# Varying a minibinder against a UBP-type domain

The surface this binder covers, on a UBP-type domain-containing protein from Rhabditida, combines an exposed strand edge, an aspartate with hydrophobic neighbours, and a nonpolar tail. In the model, the 64-residue minibinder lays its β-sheet across this surface and pairs its fourth strand with the target's edge.

Target sequence: MWNKENDEAGSSTNPEIPPELAMHTVVPLTTCPHLEQVQPLPEIGIDAHSVCTACHLGAEPWLCLTCYRAQCGRYVHEHALLHHLETAHPMALSLADLSVWCYPCEAYVHNEVLIPAKSSAHESKFGERMPF

Starting binder: MTVRFEGYLIMLFMNYYPKLKLYLFSARVVKDGDLKAFMFWFDDSAKYFRKFEEMVKEYVKKLN

All structures and binding outcomes here are computational predictions, and none has been measured. Each round mutates the best design so far.

## Round 1: Phe40Asp

What does a negative charge do on the binder's pairing strand? Phe40Asp is predicted to diminish binding. Phe40 rests against the target's His24, and their backbones hydrogen-bond. The variant has no reliable placement, possibly because partly burying a carboxylate here is costly. Phe40 stays.

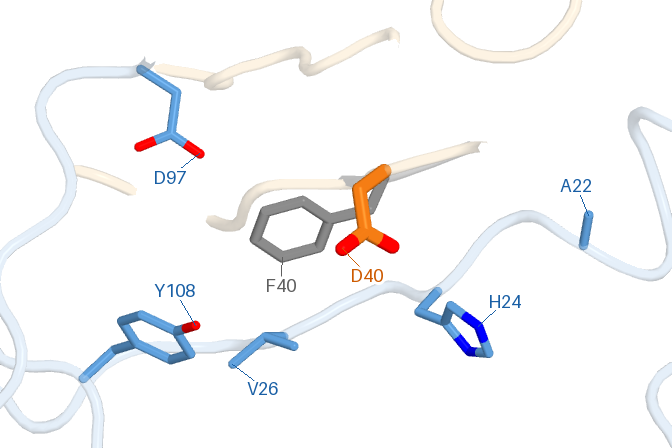
Phe40Asp, with the old side chain gray, the new one orange, and target residues including His24, Val26 and Tyr108 blue. The close-ups each come from a single predicted structure, whose polar contacts are dashed; the description keeps to bonds found in a majority of the models.

## Round 2: Phe38Leu

How does a smaller hydrophobic residue fare on the same strand? With Phe38Leu, the modelled interface improves. Leucine keeps the backbone hydrogen bond to target Val26 and the packing against Tyr108, but gives up the ring's contacts with Asp97 and Ser99. It may fit more easily beside these polar residues. Binder Lys19 also gains a hydrogen bond to the target's Val76 backbone, and Leu38 is carried forward.

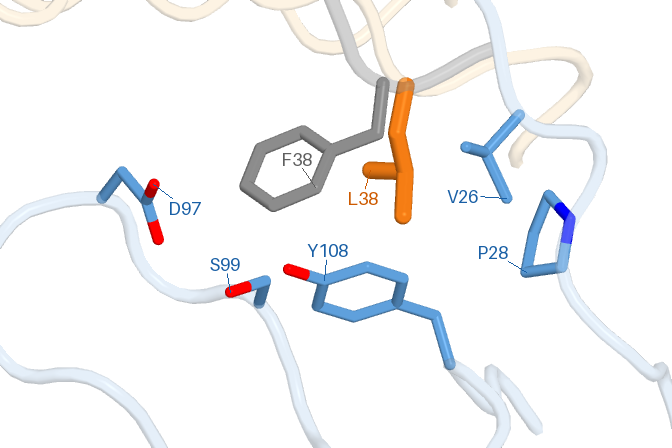
Phe38Leu among target residues Val26, Asp97, Ser99 and Tyr108.

## Round 3: Ser45Asn

Does swapping a hydroxyl for an amide in a binder loop matter? Ser45Asn leaves predicted binding about the same. Neither residue makes lasting contact with the target, which probably explains the result. Serine is retained.

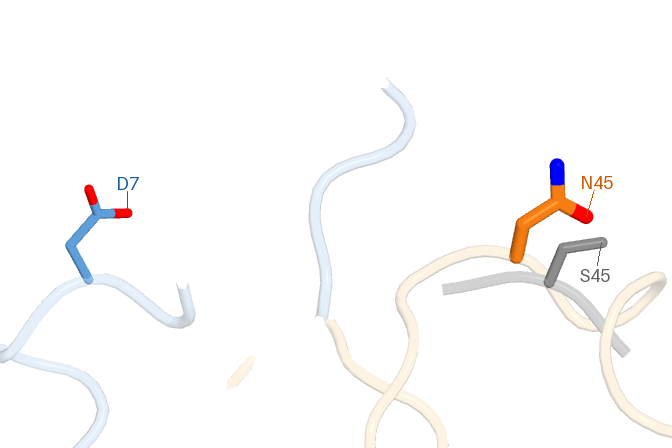
Ser45Asn, shown with target Asp7.

## Round 4: Val30Asp

What happens when an acid replaces a valine on the third strand? The modelled interface deteriorates sharply with Val30Asp. Valine touches Phe132 in the target's tail, whereas the variant finds no convincing binding position. A carboxylate is probably a poor partner for that nonpolar ring, and the mutation is dropped.

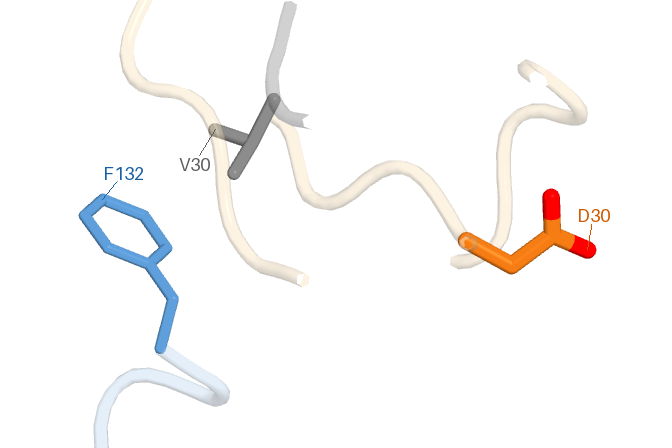
Val30Asp overlaid on the earlier design's pose, beside target Phe132.

## Round 5: Leu20Ile

Can a loop leucine be exchanged for its isomer? Leu20Ile is predicted to diminish binding greatly. Leu20 lies against the target's Tyr75, and with isoleucine the binder's placement becomes uncertain. Branching closer to the backbone might disturb the loop or its fit to the ring, though the contacts do not explain so large an effect. Leucine remains.

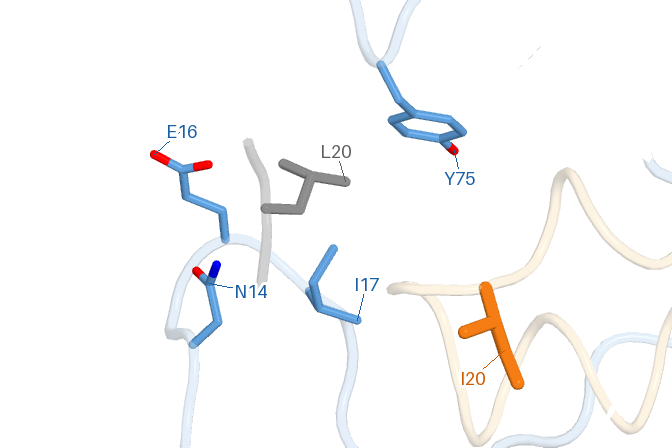
Leu20Ile superimposed on the earlier pose, with target Ile17 and Tyr75.

## Round 6: Phe40Ala

What if the binder's Phe40 is trimmed to a methyl group? The modelled interface fares about as well with Phe40Ala, although the binder shifts. Phe40 pairs with target His24 and touches Tyr108, while Ala40 meets target Met23.

The strand pairing slides by one residue, so binder Ala37 and Met39 now bond to the backbones of target Val26 and His24. This new register may compensate for the missing ring. With no advantage, the mutation is set aside.

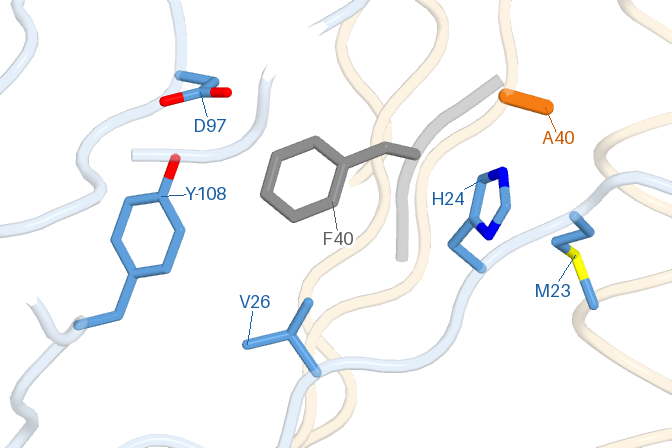
Phe40Ala with target Met23, His24, Val26 and Tyr108.

## Round 7: Lys19Asn and Leu38Phe

How does a shorter loop residue combine with the return of Phe38? Together, Lys19Asn and Leu38Phe are predicted to diminish binding. The loop's hydrogen bond moves from the backbone of target Val76 to that of Tyr75. Phe38 again touches target Asp97 and Ser99, while binder Val30 loses target Phe132 and binder Phe40 loses target Tyr108.

Round 2 suggests that the ring contributes to the setback, but asparagine's share is unknown. Neither mutation is kept.

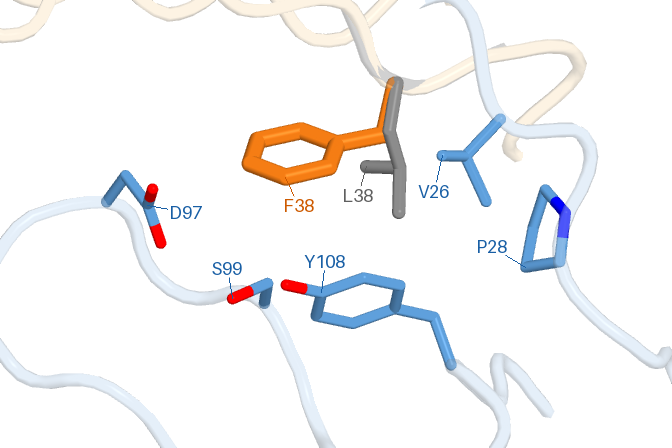
Leu38Phe beside target Val26, Asp97, Ser99 and Tyr108.

## Round 8: Val30Trp

What does a large aromatic residue do at binder position 30? Val30Trp is predicted to boost binding substantially. Tryptophan keeps valine's contact with target Phe132 and also reaches His110, while binder Met11 gains contact with target His122. The broad indole ring plausibly covers surface that valine cannot reach, and it suits an aromatic neighbour better than aspartate does. Trp30 joins the best design so far.

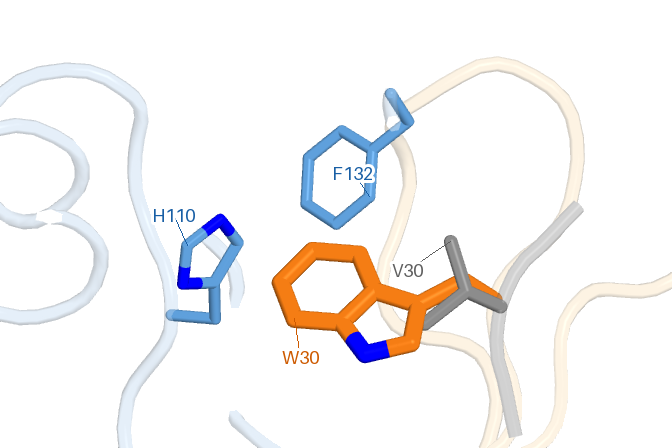
Val30Trp with target His110 and Phe132.

## Round 9: Phe13Arg

Can arginine take the place of a ring on the second strand? With Phe13Arg, the modelled interface deteriorates severely. Phe13 nestles among the target's Asp97, Leu98, Lys125 and Phe126, and no dependable complex emerges for the variant. Arginine could in principle pair with the aspartate, but lost hydrophobic packing and a nearby lysine probably outweigh that. Phe13 is retained.

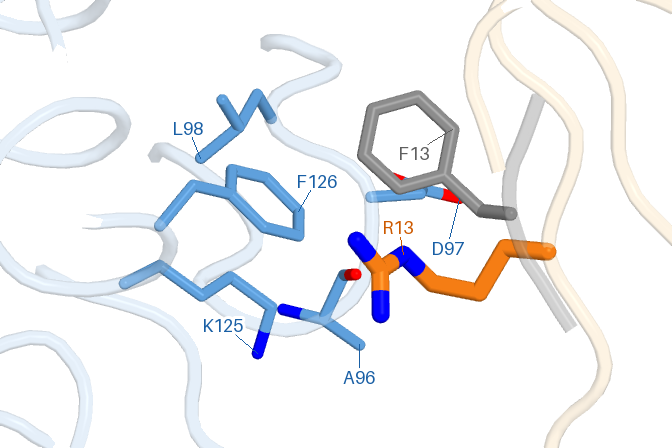
Phe13Arg amid target Asp97, Leu98, Lys125 and Phe126.

## Round 10: Arg28Gln and Asp43Arg

What comes of removing an arginine from the third strand and adding one to the fourth? The modelled interface improves with Arg28Gln and Asp43Arg. Arg28 forms a salt bridge with target Asp97 and bonds to its backbone. Gln28 gives up the bridge but hydrogen-bonds to the backbones of both Asp97 and Leu98.

Binder position 43 has no persistent target contact before or after. Elsewhere, binder Trp41 gains a bond to the target's Leu21 backbone, and some packing contacts are exchanged. Glutamine's bonding may help, but the two mutations cannot be judged separately. Both are carried forward.

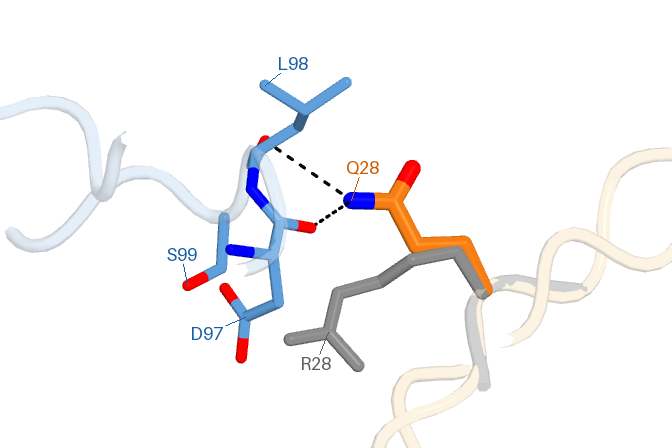
Arg28Gln next to target Asp97, Leu98 and Ser99.

## Round 11: Ser26Tyr

How does the third strand respond when a hydroxyl is carried on a ring? Ser26Tyr is predicted to diminish binding markedly. The small Ser26 sits against target Asp97 and hydrogen-bonds to it. The tyrosine variant cannot be placed with confidence, which suggests that a bulky, rigid ring crowds the site. Serine stays.

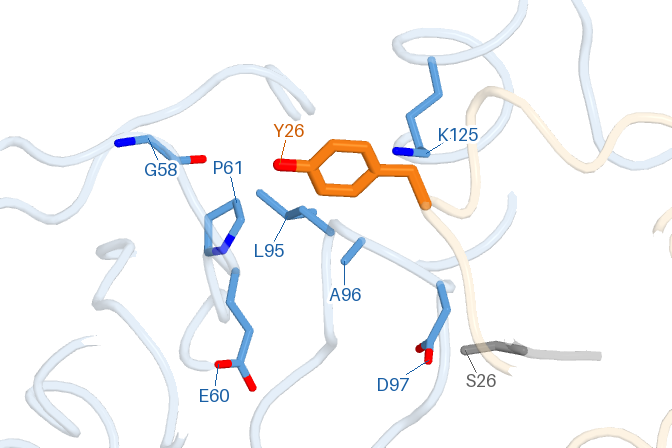
Ser26Tyr laid onto the earlier pose, with target Glu60, Ala96 and Asp97.

## Round 12: Leu9Asp and Leu35Phe

What if one binder leucine becomes acidic and another aromatic? Under Leu9Asp and Leu35Phe, the modelled interface deteriorates. Leu9 touches target Pro131 and Phe132, but Asp9 keeps only Phe132, and binder Arg4 loses its bond to the Pro131 backbone. Phe35 meets target Pro28 and His110, as leucine does. A looser hold on the tail is a plausible cause, though neither mutation is tested alone. Both are dropped.

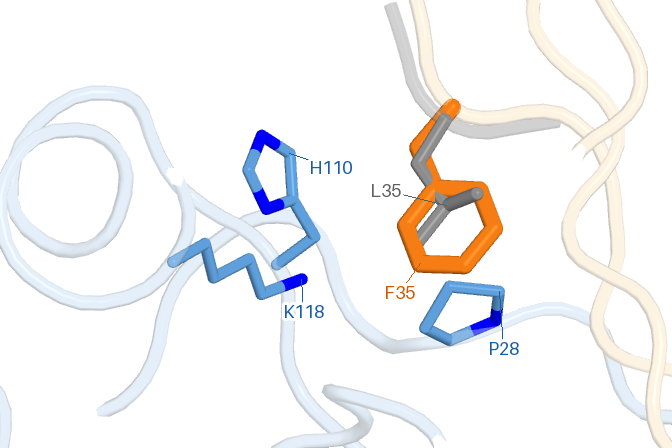
Leu35Phe with target Pro28, His110 and Lys118.

## Round 13: Arg4Leu

Does a hydrophobic residue suit the binder's first strand? Arg4Leu is expected to diminish binding steeply. Arginine hydrogen-bonds to the backbone of target Pro131, which a leucine side chain cannot do, and the variant has no well-defined bound position. That bond may help secure the target's tail. Arg4 remains.

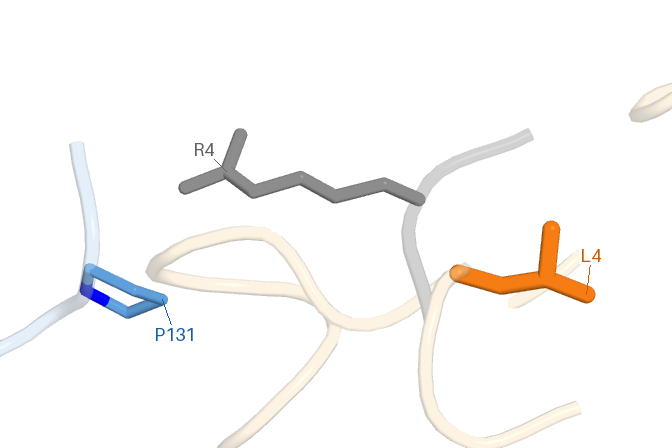
Arg4Leu overlaid on the earlier pose, near target Pro131.

## Round 14: Lys21Arg and Ser26Tyr

Does Tyr26 behave differently alongside a conservative swap on the same strand? The modelled interface deteriorates greatly with Lys21Arg and Ser26Tyr. Lys21 has no stable target contact, Ser26 bonds to target Asp97, and the variant's placement is again unreliable. Tyrosine alone causes a large decline in round 11, so it probably suffices here. Neither mutation is adopted.

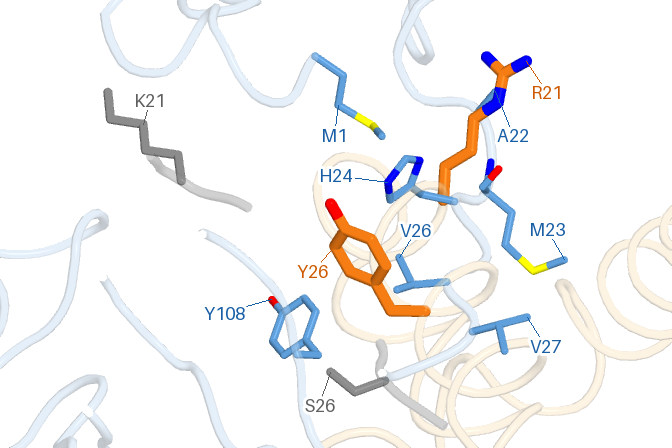
The Ser26Tyr and Lys21Arg variant on the earlier pose, with target residues including Met23, His24 and Tyr108.

## Round 15: Ser26Arg

What about a positive charge facing the target's Asp97? Ser26Arg is predicted to diminish binding. Arginine trades serine's hydrogen bond for salt bridges with target Glu60 and Asp97. However, binder Phe13 loses target Leu98, and binder Asn15 loses both its bond and its packing with target Ala96. As with tyrosine, size seems to be the problem, though a flexible chain may be easier to accommodate. Ser26 is kept.

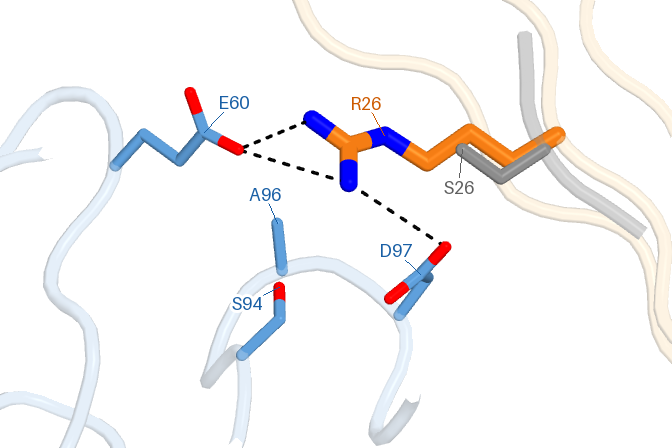
Ser26Arg with target Glu60, Ala96 and Asp97.

## Round 16: Thr2Phe and Phe40Val

What follows from adding a ring to the first strand and removing one from the fourth? With Thr2Phe and Phe40Val, the modelled interface deteriorates sharply. Thr2 only grazes target Pro131, whereas Phe40 lies against target Trp2 and Tyr108 and pairs with His24. The variant yields no trustworthy complex. Lost packing could matter, but alanine is tolerated at position 40 in an earlier design, so the cause remains open. Both mutations are discarded.

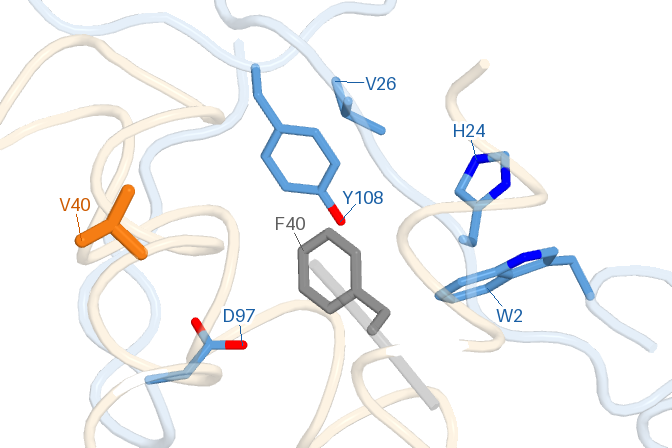
Phe40Val superimposed on the earlier pose, with target Trp2, His24 and Tyr108.

## The resulting design

The best design overall comes from round 10 and carries Arg28Gln, Val30Trp, Phe38Leu and Asp43Arg. Its interface is modelled with confidence, and its predicted binding is far better than that of the start.

Final binder: MTVRFEGYLIMLFMNYYPKLKLYLFSAQVWKDGDLKALMFWFRDSAKYFRKFEEMVKEYVKKLN

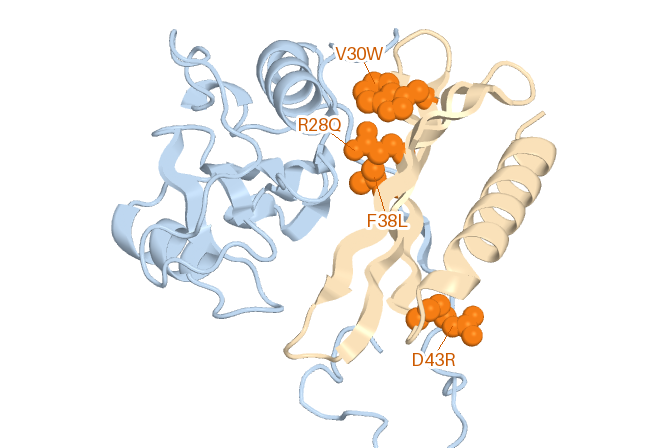
The whole final complex, with the target pale blue, the binder pale orange, and side chains that differ from the start as orange spheres.

## What this target wants from a binder

The predictions favor a binder strand that pairs with target His24 and Val26, with leucine preferred to phenylalanine at binder position 38. Phe40 adds packing there, although alanine can be accommodated with a shift in register. Around the target's tail, they favor a large aromatic residue at binder position 30, a hydrogen-bonding arginine at 4 and, less certainly, a hydrophobic residue at 9.

Near target Asp97 and Leu98, the preferred binder has phenylalanine at 13 and a small serine at 26, with Gln28 supported only in combination with Arg43. Against target Tyr75, it keeps leucine at 20 rather than isoleucine. The predictions argue against charge at binder positions 13, 30 and 40, and against bulk at 26, even when it brings new salt bridges.